The target was a DNA-binding protein from Alphaproteobacteria.

Target sequence: MDIRDIFAQNIRRVRRQRGVSQEELASLANIDRTYVSALERSVYSASLDVVASIAKALDVEPHELLLKSRRN

Starting antibody Fv, with heavy (H:) and light (L:) chains each numbered sequentially: VH: QVQLQQPGAELVKPGTSMKLSCKASGYTFTSFILHWVKQRPGQGLEWIGMIKTSKGIAKYNENFKSKATLTVDKSSSTAYMQFSSLTSEDSAVYYCVRLRLSDFSGVLSAAYWGQGTTLTVSS VL: DIVLTQSPASLAVSLGQRATISCRASESLEYDGENKLHWYQQKPGQPPKLLIFRASNLASGIPVRFSGSGSRTDFTLTINPVEADDVATYYCHQTNQLPYTFGSGTKLEIK

Predicted starting complex, target first:
Amino acid sequence: MDIRDIFAQNIRRVRRQRGVSQEELASLANIDRTYVSALERSVYSASLDVVASIAKALDVEPHELLLKSRRN
Amino acid sequence: QVQLQQPGAELVKPGTSMKLSCKASGYTFTSFILHWVKQRPGQGLEWIGMIKTSKGIAKYNENFKSKATLTVDKSSSTAYMQFSSLTSEDSAVYYCVRLRLSDFSGVLSAAYWGQGTTLTVSS
Amino acid sequence: DIVLTQSPASLAVSLGQRATISCRASESLEYDGENKLHWYQQKPGQPPKLLIFRASNLASGIPVRFSGSGSRTDFTLTINPVEADDVATYYCHQTNQLPYTFGSGTKLEIK
């Protein structure tokens, strides 16, 4: 599984578990909402700074968003 | 079972600072965003801002940035909105709200509103 | 900011008849195939109560006589049949763009 797919799936999973919309996540992470949408569709490769900002906004460590182990 | 408890009424003088409380129960406080909404008597609703309770990160409607400060006390599961300097235009009902209006299906969407605090600023 | 214009401002309907309330947004509320428009009922002295979320989904515990329709900029709340318990003010609410905004409200009365 591509690292972009892993990141996309983890963002979506954690964001939904916390009841955070894409707009709310983008605001909390100080990034564009369309960028969040594109990341969740595996269209872009995020910078390390973006990974860190999203992790902080979702209250997880950055590495948790990059691990392949999903819900099962 | 989700509850957001707010004081029913507060009466204060102009020019003072005050902090409105919202005590959460029935869920894991730090896992959700809380929102604050203003409703003036006989008028519509205004979104004030939101706070990510786990880290205390707040975002504001531009119209309220100089008026309100959102904070949390995680140990008591309580969110606060503090006013900088009260005027009669701040007289309103203030709600805290847990919104879960998911962007994606598969999660039950809900909105949990506190009962609201009626703030009266009177000289 | 997205402006929500509700019409009418007030509405009087006979028991058993249909009430229709319109909400128009200044920008599309559609994002990724979802319309981020919600409907609330508010009775005096109470907080708003969620009726419809994401344009057409009925909230838990809400009677099926409430329904929502529309997309993008034009949305409708329908109450059919109207019952005495429906006397309230109804608000549309958008969560597509911060700051979140509300319509000005529609007051429903029984004739």

All structures and binding changes described here came from computational prediction, and none was measured.

The first round changed H:Lys52 to Ile, H:Lys59 to Gln and H:Asp103 to His, and the predicted effect was negative. These swaps removed two positive charges from CDR-H2 and a negative one from CDR-H3. Neither the variant nor the starting design settled into a reliable pose, so no contact could account for the difference. The starting design remained the parent sequence, the best so far and the basis for the next round.

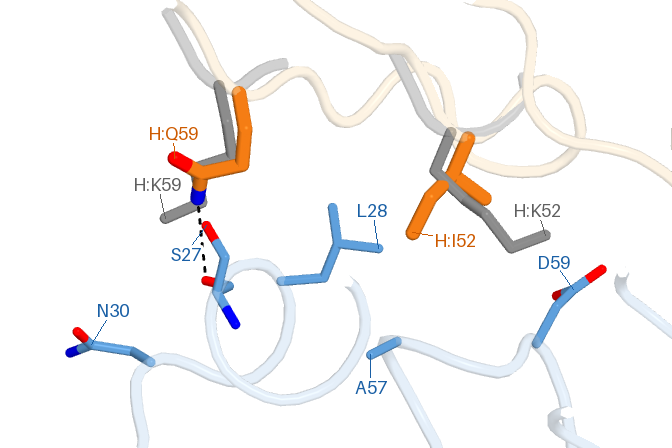
H:Lys52 to Ile and H:Lys59 to Gln, with old side chains in gray, new ones in orange, and target residues Ser27, Leu28, Asn30, Ala57 and Asp59 in blue. These views use one predicted model apiece and draw its polar contacts as dashes; only those that persist from model to model count as bonds in the text.

Round two combined H:Asp103 to Thr with L:Tyr100 to Trp, and predicted affinity was lower. Threonine took away a charge in CDR-H3, while tryptophan enlarged an aromatic side chain in CDR-L3. The placement on the target was still uncertain, and both swaps were dropped.

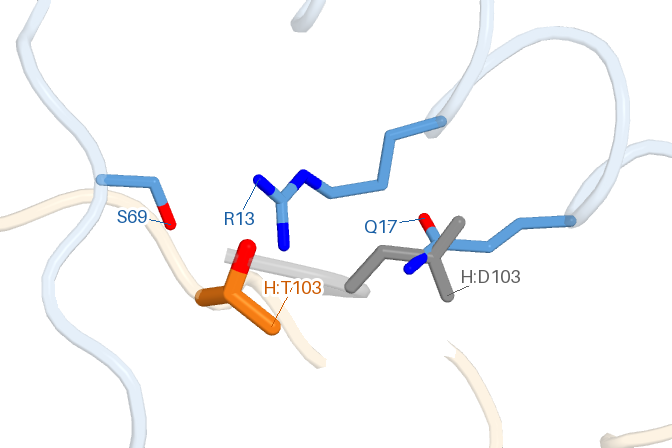
H:Asp103 to Thr near target Arg13, Gln17 and Ser69, with the old binder laid onto the new pose.

With H:Lys59 to Thr and H:Ser105 to Thr, the round-three variant was predicted to bind more weakly. Each swap put a short, branched hydroxyl side chain into a heavy-chain loop, but no dependable interface emerged to interpret. The parent sequence stood.

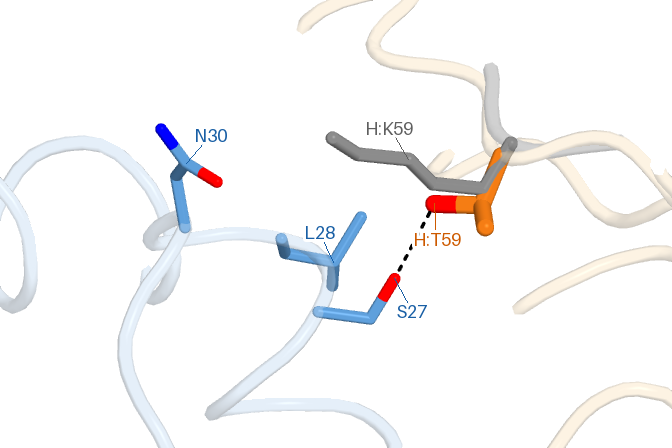
H:Lys59 to Thr beside target Ser27, Leu28 and Asn30.

In round four, H:Met50 to Tyr and L:Asp32 to Glu had a negative predicted effect. A flexible side chain in CDR-H2 became a stiff ring, and an acid in CDR-L1 grew by one carbon. With the pose unresolved, neither could be singled out, and neither was kept.

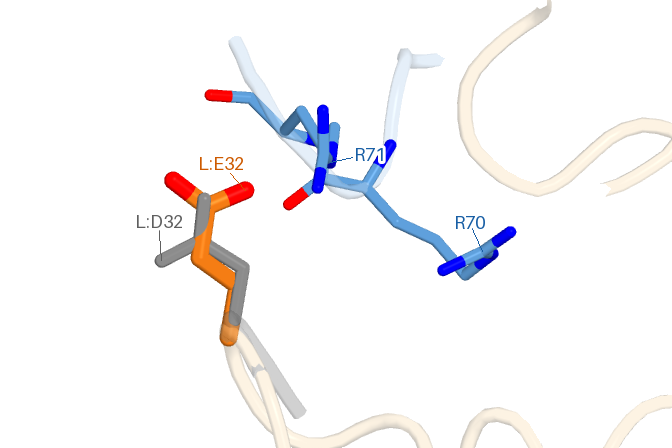
L:Asp32 to Glu near target Arg70 and Arg71, with the old binder laid onto the new pose.

Round five tried H:Asp103 to Leu and L:Tyr31 to Glu, which lowered predicted affinity. The pair in effect moved a negative charge from CDR-H3 to CDR-L1. It yielded no trustworthy contacts and was set aside.

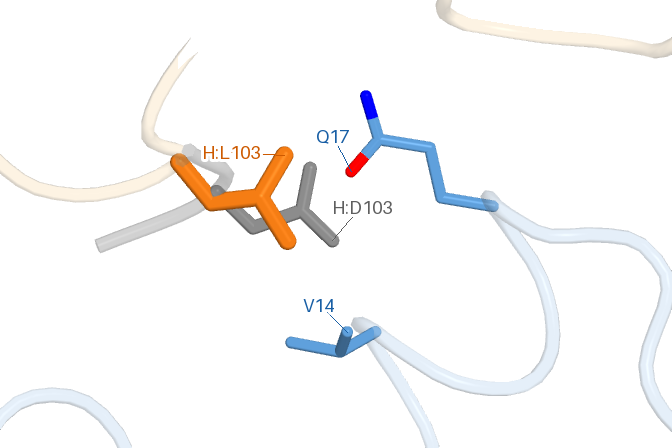
H:Asp103 to Leu near target Val14 and Gln17, with the old binder laid onto the new pose.

H:Met50 to Tyr returned in round six alongside L:Leu98 to Tyr, and the variant was predicted to bind more weakly. Tyrosine often serves antibodies well because it offers both a flat packing surface and a hydrogen-bonding group. Here the added rings defined no binding mode, and the parent sequence was unchanged.

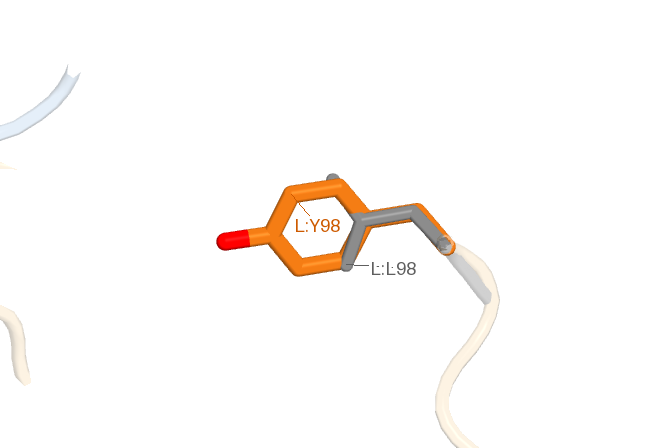
L:Leu98 to Tyr, with the old binder laid onto the new pose and no target residue close enough to draw.

Round seven brought together H:Ser31 to Ala, H:Ser54 to Gly and L:Leu98 to Met, with a negative predicted effect. The heavy chain lost two hydroxyls, and CDR-L3 received a more flexible hydrophobic residue. The complex was again too uncertain to explain the result, and the swaps were discarded.

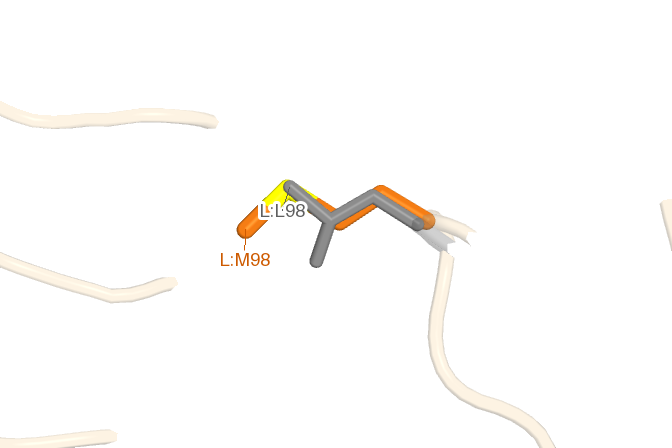
L:Leu98 to Met, with the old binder laid onto the new pose and no target residue within drawing range.

Round eight changed L:Tyr31 to Ser and L:Gln97 to Arg, and predicted affinity was much higher. A credible pose appeared, in which L:Ser31 of CDR-L1 grazed the target's Arg33 and L:Arg97 of CDR-L3 lightly touched the target's Glu23. Such faint contacts hardly explained so large a gain. A small, neutral residue at L:31 may have let the loop approach where neither tyrosine nor the earlier glutamate had, and arginine may have complemented the nearby acid, but the two contributions were not separated. Both swaps entered the parent sequence.

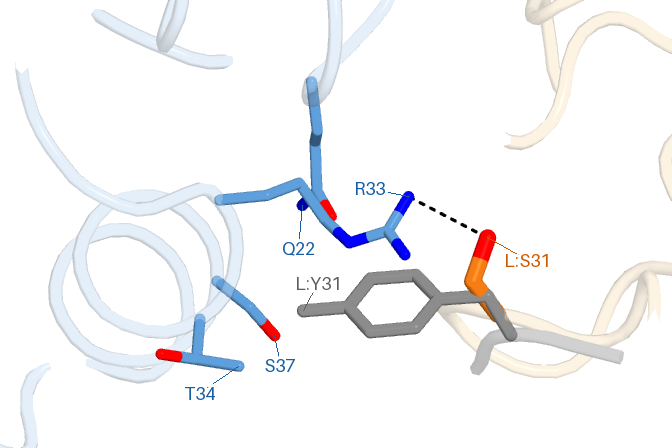
L:Tyr31 to Ser among target Gln22, Arg33, Thr34 and Ser37.

For round nine, H:Phe32 to Ile and L:Tyr100 to Phe, the predicted effect was negative. In CDR-H1, H:Phe32 had rested against the target's Arg18, whereas isoleucine found no lasting partner. L:Tyr100 had lain against target Glu24 and hydrogen-bonded to it and to Ser21. Phenylalanine, lacking the hydroxyl, lost those bonds and packed against Glu23 instead.

H:Arg100 also let go of target Arg16 and Gly19, and new heavy-chain contacts with target Leu28, Ala57 and Asp59 evidently did not compensate. The missing hydroxyl was a plausible cause, although it was not tested alone. Neither swap was retained.

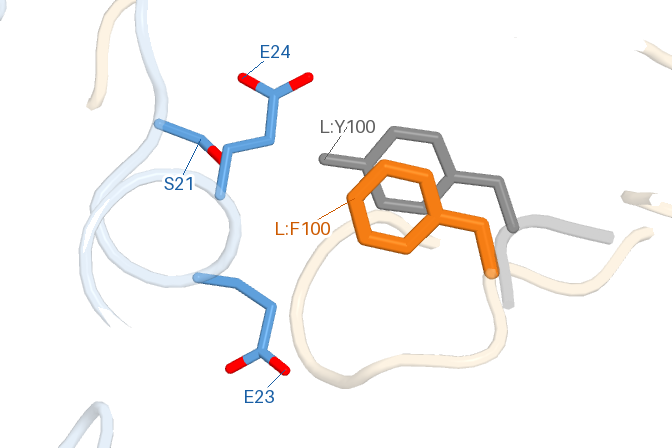
L:Tyr100 to Phe beside target Ser21, Glu23 and Glu24.

Round ten made three swaps, H:Phe32 to Ser, H:Lys52 to Leu and H:Phe104 to Tyr, and the variant was predicted to bind more tightly. H:Phe104 in CDR-H3 had packed only against the target's Arg16. Tyrosine extended this to Arg12 and Arg15 and hydrogen-bonded to Arg15 and Glu40. Such a patch can suit tyrosine, whose ring lies along arginine side chains while its hydroxyl meets charged groups.

H:Lys52 had leaned on target Leu28, and the leucine replacing it met Ala57, a fitting nonpolar partner. Nearby, H:Ile33 gained contact with target Leu28, H:Ile57 reached Lys56, and H:Lys55 shifted from Lys56 to Asp59. H:Ser32 only brushed target Arg18, which suggested that the ring at H:32 was dispensable in this combination. All three swaps were carried forward and shared the credit.

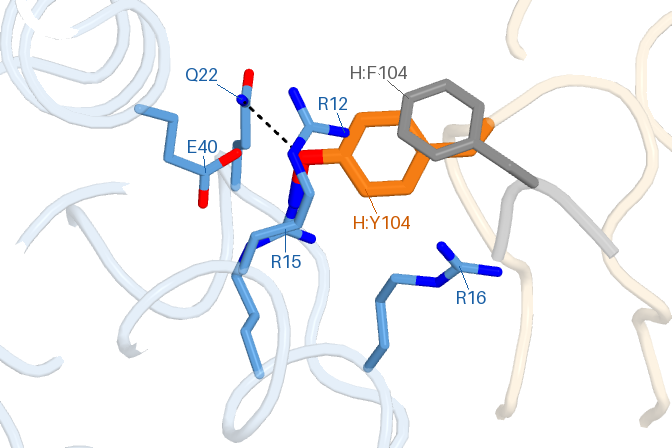
H:Phe104 to Tyr with target Arg12, Arg15, Arg16, Gln22 and Glu40.

After H:Ile33 to Ser and H:Lys59 to Leu in round eleven, predicted affinity was far lower. H:Ile33 had covered the target's Val20, Glu24 and Leu28, while serine made only a backbone-to-backbone hydrogen bond with Arg18. H:Lys59 had hydrogen-bonded to target Asn30 and the backbone of Ser27. Leucine still packed against Ser27 and Leu28 and reached Glu24, but it could not supply those bonds.

The disturbance spread, as H:His35 lost its hydrogen bond to target Glu24, H:Met50 left Leu28, and H:Leu52 moved from Ala57 to Arg18. Despite some new contacts from H:Lys55 and H:Ile57, the site appeared to need both a hydrophobic center and a polar rim. The parent sequence was kept.

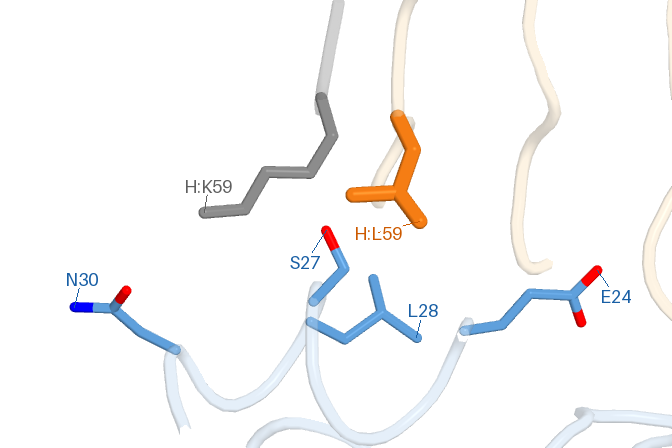
H:Lys59 to Leu near target Glu24, Ser27, Leu28 and Asn30.

Round twelve introduced H:Ile33 to Met, H:Ser54 to Gly and H:Lys55 to Pro, and the predicted effect was strongly negative. The variant no longer had a well-defined pose. In the parent sequence, H:Ser54 and H:Lys55 had both pressed against the target's Asp59, the lysine forming a salt bridge. Proline removed that charge and, next to glycine, could have reshaped CDR-H2. Methionine kept H:33 hydrophobic but, like serine, lacked isoleucine's compact branched shape. Any of these might have mattered, and all were rejected.

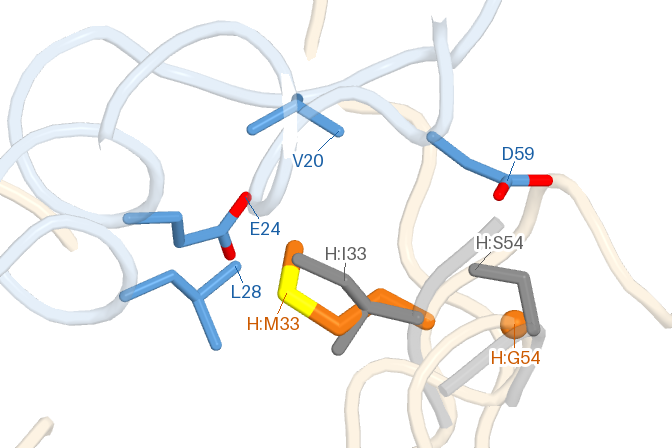
H:Ile33 to Met and H:Ser54 to Gly, with the variant laid onto the earlier design's pose beside target Val20, Glu24, Leu28 and Asp59.

In round thirteen, H:Thr53 to Pro and H:Ser102 to Thr raised predicted affinity. Position H:53 had no persistent target contact before or after, so any benefit from proline was probably indirect, perhaps a stiffening of CDR-H2. H:Ser102 had likewise been unengaged, but threonine, with its extra methyl group, packed against the target's Ser21. H:Lys55 regained target Lys56 and H:Ile57 reached Leu28, while H:Asp103 gave up a salt bridge with Arg15. The pair joined the parent sequence.

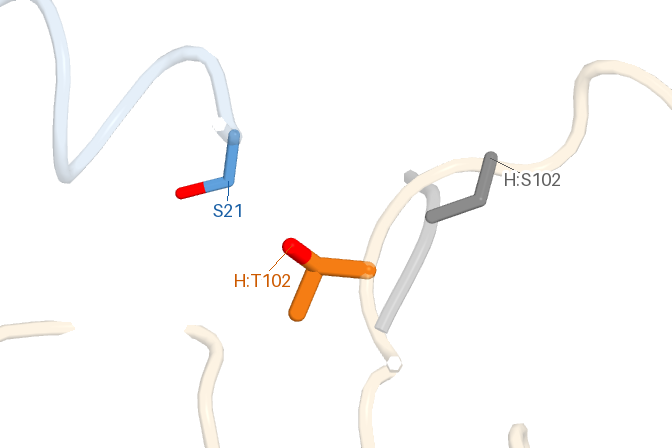
H:Ser102 to Thr next to target Ser21.

The round-fourteen variant, with H:Ser109 to Ala and L:Asn57 to Thr, was predicted to bind more tightly. Neither position, in CDR-H3 and CDR-L2 respectively, held a steady contact with the target in either form, so direct interactions did not explain the gain.

The contacts of CDR-H3 did shift. H:Arg100 moved its hydrogen bond from the backbone of target Arg18 to that of Arg16 and packed against Gly19. H:Leu101 formed a backbone-to-backbone hydrogen bond with target Gly19, and H:Thr102 left Ser21. Having no side chain, glycine leaves its backbone easy to reach, and the swaps may have helped the loop settle there. Both were adopted.

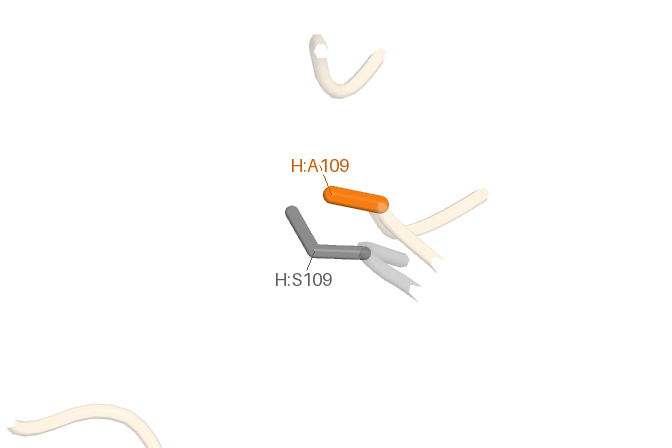
H:Ser109 to Ala, with no target residue near enough to be shown.

Round fifteen changed H:Leu101 to Glu, H:Asp103 to Glu and L:Arg97 to Gln, and predicted affinity fell sharply. H:Leu101 had packed against the target's Ser21 and Glu24. Glutamate preserved the Ser21 contact and the backbone bond to Gly19, but placed a negative charge beside Glu24, making repulsion a likely contributor.

At H:103, both acids bonded to target Arg16 through their own backbone. L:Arg97 had by now come to sit near the like-charged target Arg33, and restoring glutamine relieved this, leaving a faint touch on Glu23. Any benefit from that was outweighed, and the parent sequence stayed as it was.

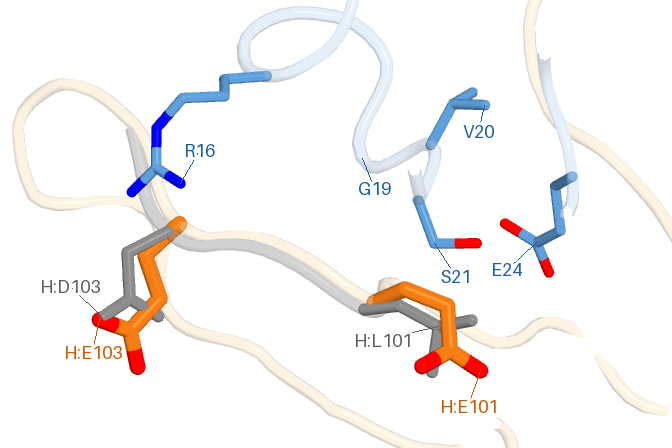
H:Leu101 to Glu and H:Asp103 to Glu with target Arg16, Gly19, Val20, Ser21 and Glu24.

With H:Ile57 to Val and H:Tyr104 to Leu, round sixteen gave a variant predicted to bind much more weakly. Valine, one carbon smaller, kept the contact with the target's Leu28 but lost Lys56. H:Tyr104, which in this parent sequence lay across target Arg13, Arg16 and Gln17, gave way to a leucine that scarcely reached Arg16. H:Leu101 also lost its hold on target Gly19, Ser21 and Glu24. The ring may therefore have helped anchor the whole loop, though the valine could have shared the blame. Neither swap was kept.

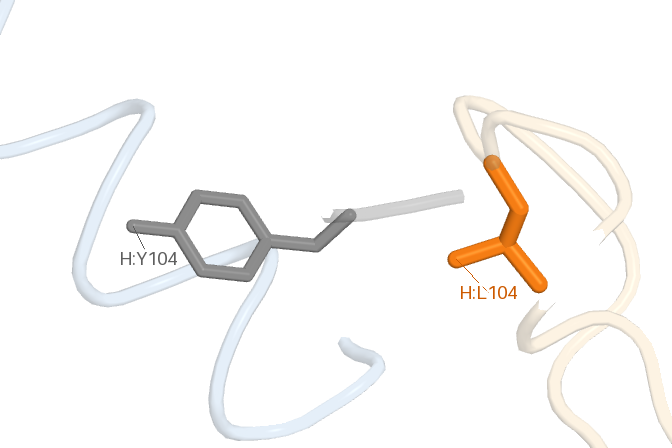
H:Tyr104 to Leu, with the old binder laid onto the new pose and no target residue close enough to draw.

The best design overall came from round fourteen. It had a confidently modelled interface and far higher predicted affinity than the start, and it carried H:Ser32, H:Leu52, H:Pro53, H:Thr102, H:Tyr104, H:Ala109, L:Ser31, L:Thr57 and L:Arg97.

Final sequence: VH: QVQLQQPGAELVKPGTSMKLSCKASGYTFTSSILHWVKQRPGQGLEWIGMILPSKGIAKYNENFKSKATLTVDKSSSTAYMQFSSLTSEDSAVYYCVRLRLTDYSGVLAAAYWGQGTTLTVSS VL: DIVLTQSPASLAVSLGQRATISCRASESLESDGENKLHWYQQKPGQPPKLLIFRASTLASGIPVRFSGSGSRTDFTLTINPVEADDVATYYCHQTNRLPYTFGSGTKLEIK

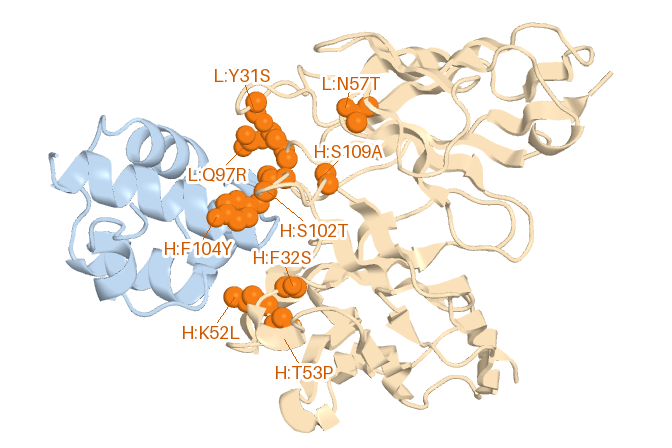
The final complex, with the target in pale blue, the binder in pale orange and side chains that differ from the start as orange spheres.

Taken together, the predictions favored a hydrophobic cluster around the target's Leu28, formed by H:Ile33, H:Met50, H:Leu52 and H:Ile57. At its rim they favored lysines, with H:Lys59 bonding to target Ser27 and Asn30 and H:Lys55 pairing with Asp59. Target Glu24 was best met by hydrogen-bond donors at H:His35 and L:Tyr100 and by uncharged packing from H:Leu101. Along target Arg13 to Gly19, the preferred arrangement was an aromatic ring at H:104, with H:Arg100 and H:Leu101 bonding to the target's backbone. In the light chain, a small polar residue at L:31 bonded to target Arg33, as did L:Asn96, while L:Asp32 paired with Arg12 and Arg15 and L:Leu98 lay against Glu23.

The predictions disfavored variants that put an acid beside target Glu24, stripped the hydroxyl from L:Tyr100, replaced H:Ile33 or either rim lysine, or trimmed H:Ile57 and H:Tyr104. Because every swap was made in company, these preferences were firmer for the combinations than for any single residue.